Q: How can a small helical protein grip a surface where greasy side chains lie among charged ones and backbone groups?

A: It has to cover the nonpolar patches while giving partners to any polar groups it takes away from water. That is the problem posed by this target, a LytTR family transcriptional regulator from Bacillota. All structures and binding effects discussed here are computed, not measured.

Q: The target sequence is: MKVKLVASKEKYEEIEKELKALGIDIDDDSEFTLSEDNTFIDHLTGKLEDSFHRINIDDVIYIESLAHDVLVHTSEAIYRIKERLWQLENLLDPDKFIRISNSVIVSKKAIKSIKPALSQKFMLKLKNEKIVDVTRSYYYIFKDKLGI

The starting minibinder, of 82 residues, is: GAEQFIEALKELLARIRRLLAQPEVTKAEVQSAVGRFEELSEFYGAHLDRMGFTAAQYEEVRDLFNEIARAARKLIKKFAHQ

Predicted complex (target, then binder):
């Protein structure tokens, strides 16, 4: 049995011992995540061409799923990551990130402007000048979470 | 389908809560509950695109995964400290 563990450095070794006693291995590639309360990731590992890069969560503008790839957009580059969007919803701080469609998660602080669109949608302009859409299925969820 | 999967998550959460309410838990009980959570997580990752979840159902699944993860962590702590 394998899990991805998200915990503070101070608690990681203790939790690792508890998991080992139950025959549970830690594997960062596991789709199953176990986390301490209110602990979220502070970085992602992303691939650009042939190299791996540490991506600070505070540098993320938006994340999209495209043709089975998950792409993290920063001001510097676009990185491919191993995590799926549904996993990221459990790994990312919901006060900092919001899912706006089946294919996009956006950093709240990266939103420059919000324009209502016809048929219960929003157009978001991001700080890198990209435009992303809040789709109809996410309209009320987004409106509630943003308080608009 | 999507409704059956959500019901399976609710059943697991209820099972873990019952185990937490017991005076003690066995290693087998904890392993079984955590193993079931792993199975449901892997199933979700493999099939979510084909199950027709609405945005509200995706949010419900996310909330249930978070509740189950927290409950499972408590169950592991309970076993380790008894």
């Amino acid at each position: 049995m394998k899990v991805k563990l998200v915990a503070s450095k101070e608690k990681y070794e203790e939790i690792e011992k508890e998991l080992k006693a139950l025959g549970i291995d830690i594997d960062d590639d596991s789709e199953f995540t176990l986390s301490e309360d209110n602990t979220f990731i502070d970085h992602l590992t992303g691939k650009l061409e042939d190299s791996f890069h540490r991506i600070n969560i505070d540098d993320v503008i938006y994340i999209e799923s495209l043709a089975h790839d998950v792409l993290v957009h920063t001001s510097e580059a676009i990185y491919r990551i191993k995590e799926r969007l549904w996993q990221l919803e459990n790994l990312l701080d919901p006060d900092k990130f919001i899912r706006i469609s089946n294919s996009v998660i956006v950093s709240k602080k990266a939103i420059k402007s919000i324009k209502p669109a016809l048929s219960q949608k929003f157009m978001l302009k991001l700080k890198n000048e990209k435009i992303v859409d809040v789709t109809r299925s996410y309209y009320y969820i987004f409106k509630d979470k943003l308080g608009i | 389908g999507a409704e059956q999967f959500i019901e399976a998550l609710k059943e697991l959460l209820a099972r873990i809560r019952r185990l937490l309410a017991q005076p003690e838990v066995t290693k087998a009980e904890v392993q079984s509950a955590v193993g079931r959570f792993e199975e449901l997580s892997e199933f979700y990752g493999a099939h979510l695109d084909r199950m027709g979840f609405t945005a509200a159902q995706y949010e419900e699944v996310r909330d249930l995964f978070n509740e189950i993860a927290r409950a499972a962590r408590k169950l592991i702590k309970k076993f380790a400290h008894q």

Each mutant is compared with the template, the best binder so far. Is binding gained or reduced with lysine in place of the binder's Val34?

A: Greatly reduced, the predictions say. Val34, on helix 2, rests against the target's Met1 and Phe32, and the mutant has no reliable placement. A charge probably sits poorly in this nonpolar patch.

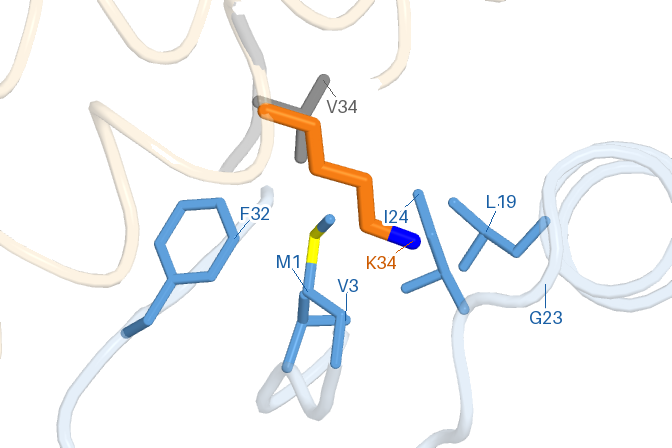
Lysine in place of Val34, overlaid on the template's pose near target Met1 and Phe32, with the old side chain gray, the new one orange and target residues blue. The close-ups each come from a single predicted structure, whose polar contacts are dashed; the text counts only contacts that most of the models share.

Q: Does the mutant with leucine in place of Phe79 bind less or more avidly than the template?

A: Far less avidly, as modelled. Phe79, on helix 3, lies against the target's Leu22; with leucine, no convincing bound arrangement emerges. Both are hydrophobic, so the ring's size or shape may matter.

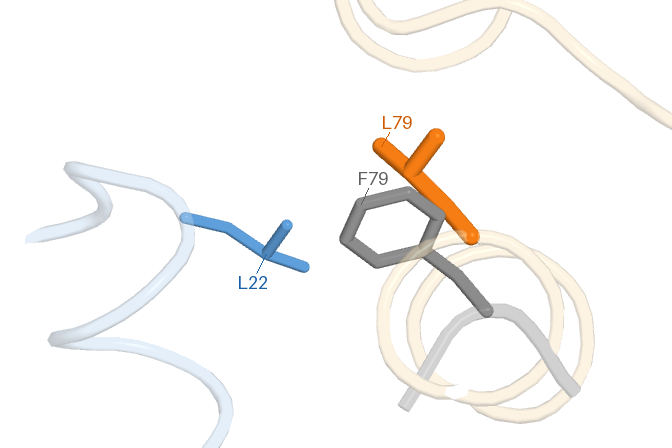
Leucine in place of Phe79, beside target Leu22.

Q: How would you characterise the impact of tyrosine in place of Asp49 on the bound state?

A: Its predicted stability is essentially unaltered. Neither residue at this helix 2 position keeps in contact with the target.

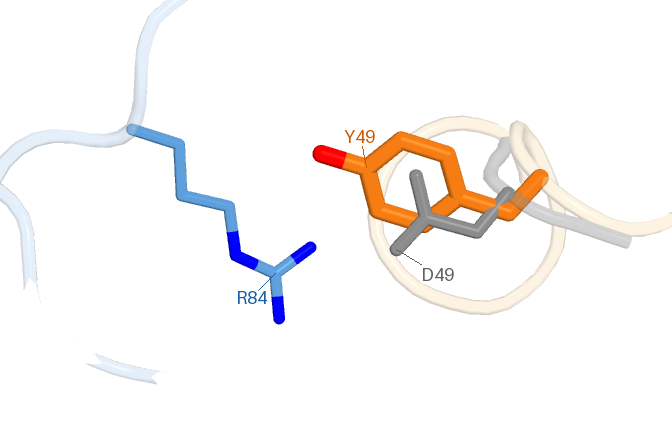
Tyrosine in place of Asp49, with target Arg84.

Q: What happens to binding with phenylalanine in place of Gly35?

A: It is expected to stay roughly unchanged. Gly35, on helix 2, only grazes the target's Met1. The ring settles against that methionine, but to no evident benefit.

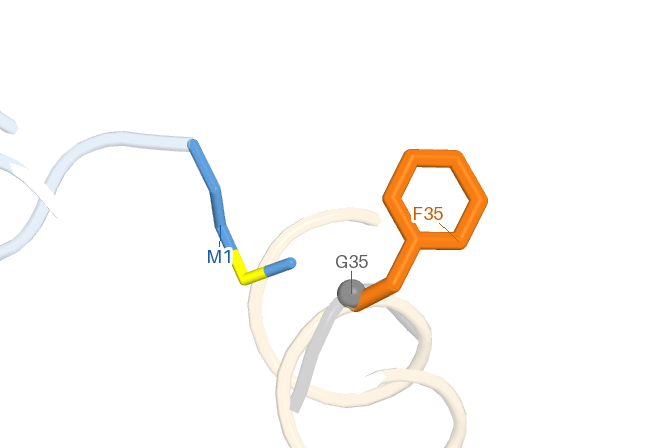
Phenylalanine in place of Gly35, beside target Met1.

Q: Tell me whether proline in place of Glu38 affects binding.

A: It seems to: predicted binding weakens. Glu38, on helix 2, leans on the target's Met1 and Phe32 and hydrogen-bonds to its Lys2 backbone. The mutant cannot be placed with confidence. Proline cannot make that bond and may also distort the helix.

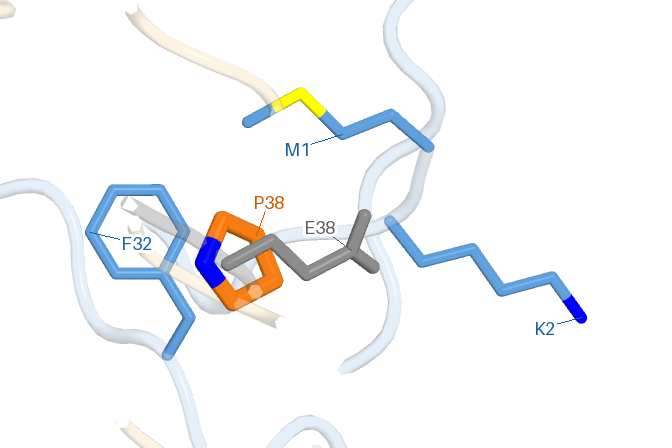
Proline in place of Glu38, with target Met1, Lys2 and Phe32.

Q: With tryptophan in place of Gly35, would binding suffer?

A: No, it is predicted to hold steady. Tryptophan covers the target's Met1, which glycine hardly reaches, but the binder's Glu38 loses its contact there. Neither ring tried at this position offers a gain.

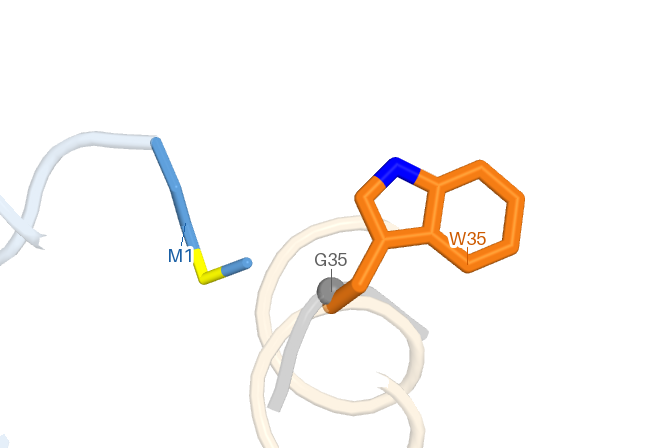
Tryptophan in place of Gly35, beside target Met1.

Q: Is binding gained or reduced with lysine in place of Arg73?

A: Reduced, by prediction. Arg73, on helix 3, touches the target's Ile15 and forms salt bridges with its Glu18 and Glu36. Lysine keeps the charge, yet the mutant's position is uncertain, suggesting that arginine's reach or broad guanidinium group matters.

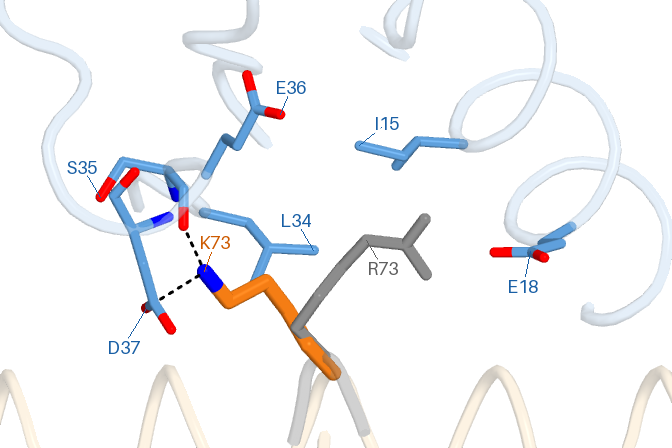
Lysine in place of Arg73, with target Ile15, Glu18 and Glu36.

Q: With alanine in place of Asp49, does the binder hold on less or more avidly?

A: About equally avidly, as computed. Alanine, like aspartate, makes no lasting target contact. Elsewhere, the binder's Arg73 comes to rest against the target's Glu36, without apparent effect.

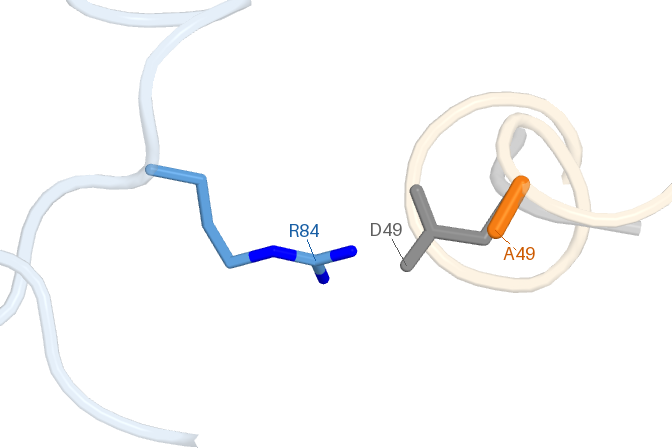
Alanine in place of Asp49, with target Arg84.

Q: How does leucine in place of Val34 affect the bound state?

A: The modelled complex is about as stable. Leucine keeps contact with the target's Met1 but not its Phe32, and the binder's Lys27 loses a hydrogen bond to the target's Ala21 backbone. Set beside lysine, this suggests that nonpolar character matters more here than exact shape.

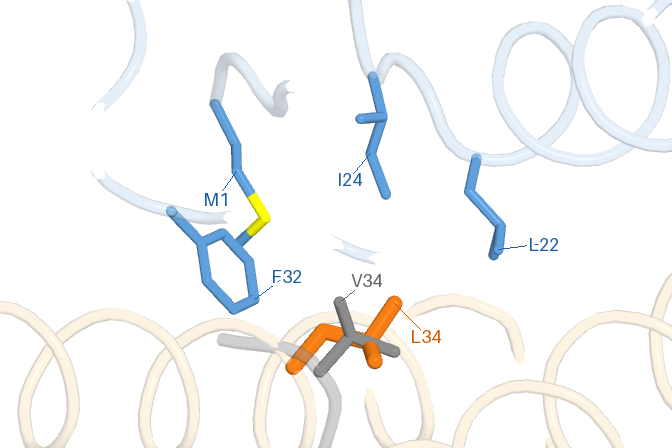
Leucine in place of Val34, with target Met1 and Phe32.

Q: What happens if we go with aspartate in place of Glu38?

A: Predicted binding gets weaker. No dependable bound structure emerges, although the charge is kept. Aspartate, like proline, may lack the reach for glutamate's contacts with the target's Met1, Lys2 and Phe32. The starting design is still the template.

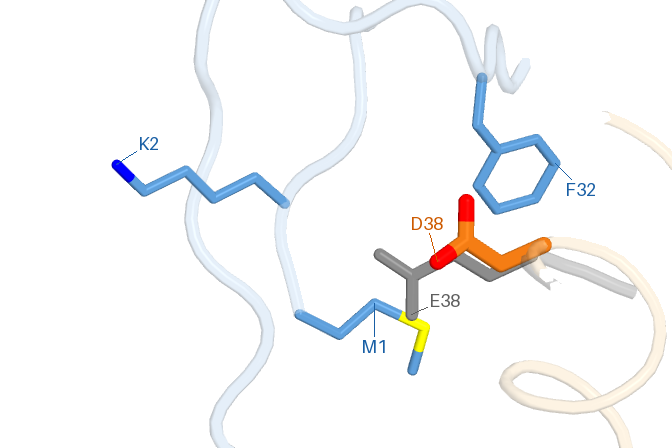
Aspartate in place of Glu38, with target Met1, Lys2 and Phe32.

Q: Tell me whether asparagine in place of Ala69 affects binding.

A: It seems to: predicted binding improves greatly, and this mutant becomes the template. Ala69, on helix 3, merely brushes Thr33 and Leu34 in a target strand. Asparagine hydrogen-bonds to both the backbone and side chain of that strand's Ser35, plausibly anchoring the helix, since an amide can both donate and accept.

Other contacts shift too. The binder's Phe37 reaches target Leu34, and its His81 hydrogen-bonds to target Glu18. Meanwhile its Lys27 loses the bond to target Ala21, its Ser41 eases off target Phe32, and its Arg73 gives up the salt bridge with target Glu36.

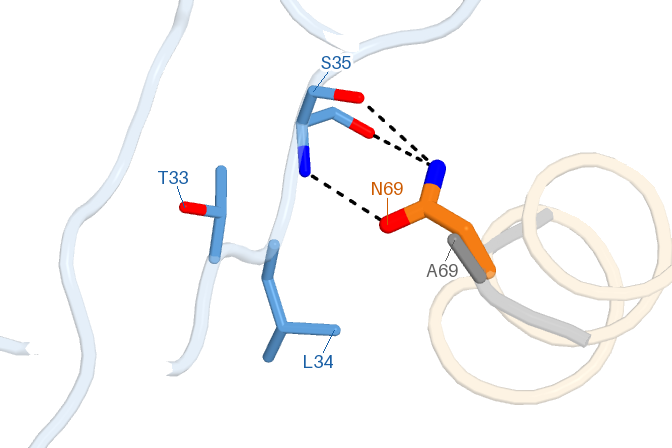
Asparagine in place of Ala69, with target Thr33, Leu34 and Ser35.

Q: With tyrosine in place of Ser41, would binding suffer?

A: No, it is expected to improve, and this mutation joins Asn69 in the template. Ser41, on helix 2, scarcely meets the target's Phe32 and Trp86. Tyrosine presses against both, as well as target Glu31, and hydrogen-bonds to target Gln87. The ring probably fills a gap between aromatic residues while its hydroxyl finds a polar partner.

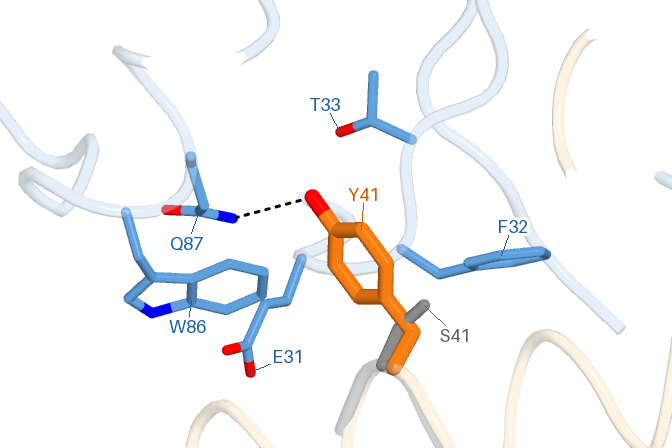
Tyrosine in place of Ser41, with target Glu31, Phe32, Trp86 and Gln87.

Q: Is binding gained or reduced with arginine in place of Tyr58?

A: Neither; the prediction is about the same. Tyr58, on helix 3, only skims the target's Asn102 and Tyr138. Arginine brings its positive charge near the target's Arg99, with no clear penalty.

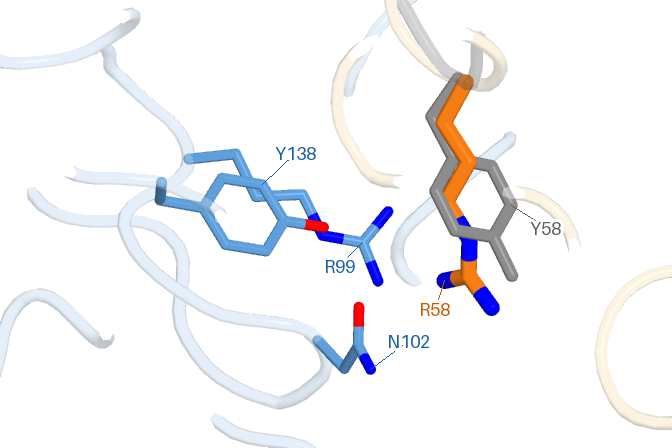
Arginine in place of Tyr58, with target Arg99, Asn102 and Tyr138.

Q: Does the mutant with methionine in place of Asn66 bind less or more avidly?

A: About equally avidly, in the model. Asn66, on helix 3, hydrogen-bonds to the target's Asn90, whereas methionine makes only glancing contact. That bond may be worth little more than one to water.

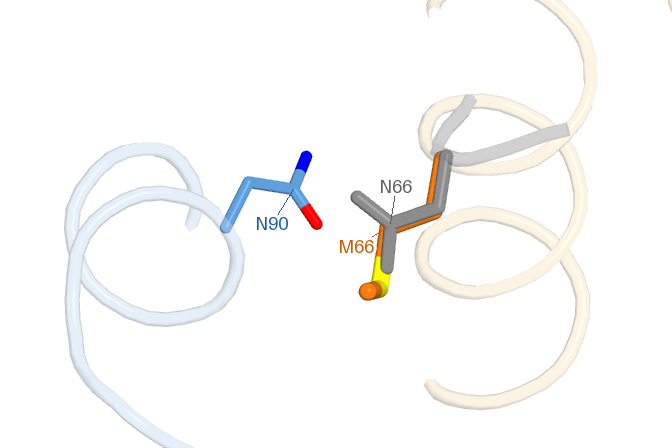
Methionine in place of Asn66, beside target Asn90.

Q: How would you characterise the impact of alanine in place of Leu9?

A: The computed stability of the bound state is much the same. This position is on helix 1, and neither side chain engages the target.

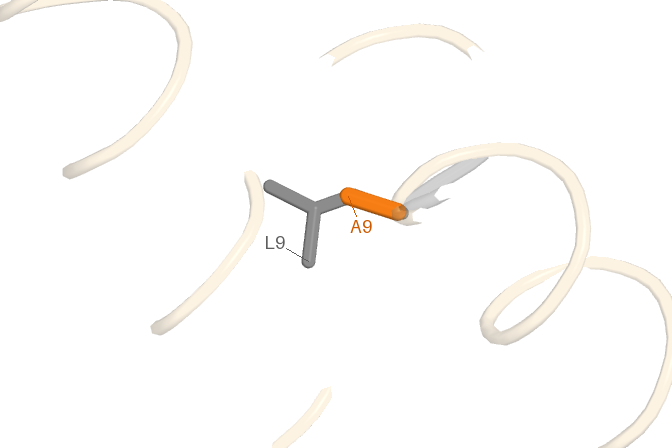
Alanine in place of Leu9, with no target residue near enough to draw.

Q: What happens to binding with lysine in place of Arg62?

A: Very little, according to the prediction. On helix 3, lysine still lies against the target's Glu89 and near its like-charged Lys145, but lacks arginine's salt bridge to Glu89. The binder's Glu59 also ends up near that glutamate, and its Arg70 loses a salt bridge with target Asp37. These contacts don't explain why the mutation is tolerated.

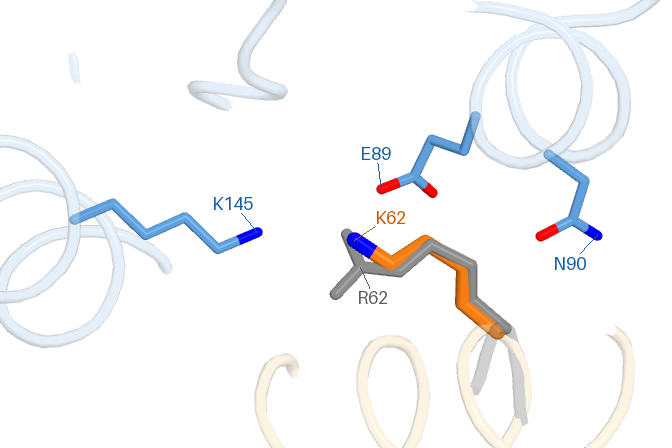
Lysine in place of Arg62, with target Glu89, Asn90 and Lys145.

Q: Tell me whether isoleucine in place of Glu59 affects binding.

A: It doesn't appear to, as modelled. Glu59, on helix 3, forms a salt bridge with the target's Lys145; isoleucine just grazes the target's Glu89 and Ile141. That bridge seems dispensable.

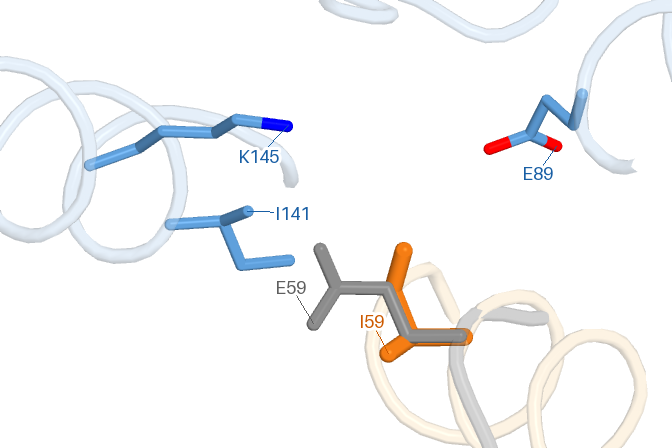
Isoleucine in place of Glu59, with target Glu89, Ile141 and Lys145.

Q: With valine in place of Lys77, would binding suffer?

A: Yes, it is predicted to suffer. Lys77, on helix 3, forms salt bridges with the target's Glu14 and Glu18 and lies along the latter. Short, neutral valine hardly reaches Glu18, so the lost charge pairing is a likely cause.

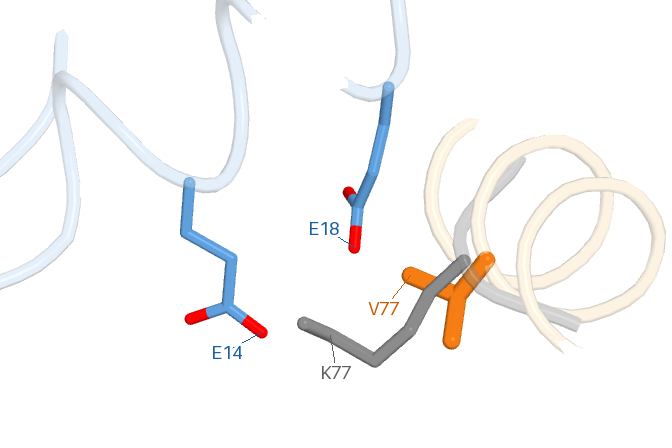
Valine in place of Lys77, with target Glu14 and Glu18.

Q: Is binding gained or reduced with leucine in place of Phe37?

A: Sharply reduced, by prediction. Phe37, on helix 2, spans the target's Phe32 and Leu34, while leucine reaches only Phe32. The binder's Tyr41 and Asn69 gain hydrogen bonds to the target's Thr33 backbone, and Asn69 meets target Leu34. However, the binder's Arg70 loses its salt bridge with target Asp37, and its Lys77 no longer lies along target Glu18. Removing the ring may shift how the whole binder sits.

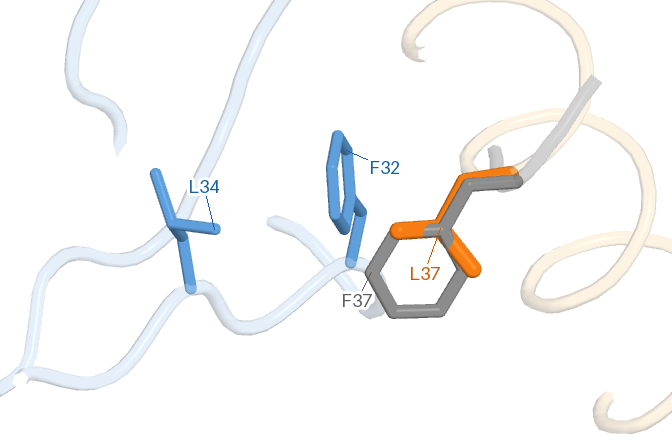
Leucine in place of Phe37, with target Phe32 and Leu34.

Q: Which design comes out best overall?

A: The one with asparagine in place of Ala69 and tyrosine in place of Ser41. It is predicted to bind far better than the start, and its interface is modelled with confidence.

Its sequence is: GAEQFIEALKELLARIRRLLAQPEVTKAEVQSAVGRFEELYEFYGAHLDRMGFTAAQYEEVRDLFNEINRAARKLIKKFAHQ

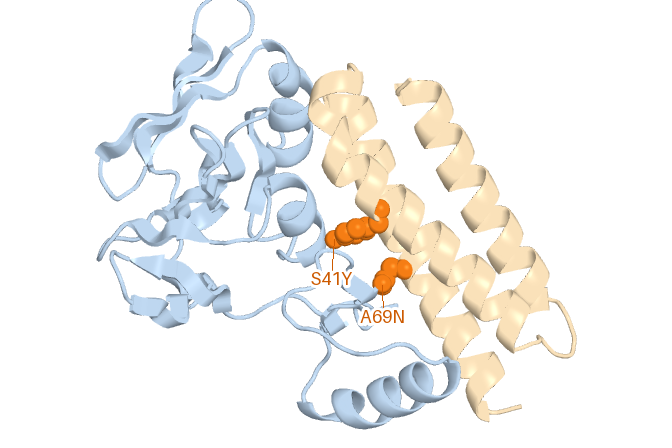
The whole final complex, with the target pale blue, the binder pale orange, and the binder's Tyr41 and Asn69 as orange spheres.

Q: So what does this target want from a binder?

A: The predictions favor an interface carried by helices 2 and 3. On helix 2, that means a nonpolar residue at 34, glutamate at 38 and phenylalanine at 37, together covering the target's Met1, Phe32 and Leu34. Tyrosine at 41 extends the contact to the target's Trp86 and Gln87.

On helix 3, they favor asparagine at 69 to hydrogen-bond with the target's Ser35, lysine at 77 for its Glu14 and Glu18, and phenylalanine at 79 against its Leu22. Arginine is preferred at 73, though that comparison comes from the starting design, and in the final one it keeps only its contact with target Ile15.

They disfavor lysine at 34, proline or aspartate at 38, valine at 77, and trading the rings at 37 or 79 for leucine. Positions 9, 35, 49, 58, 59, 62 and 66 tolerate the mutations tried. At several of the sensitive positions, keeping the charge or the hydrophobicity is not enough: predicted binding also appears to depend on reach and shape.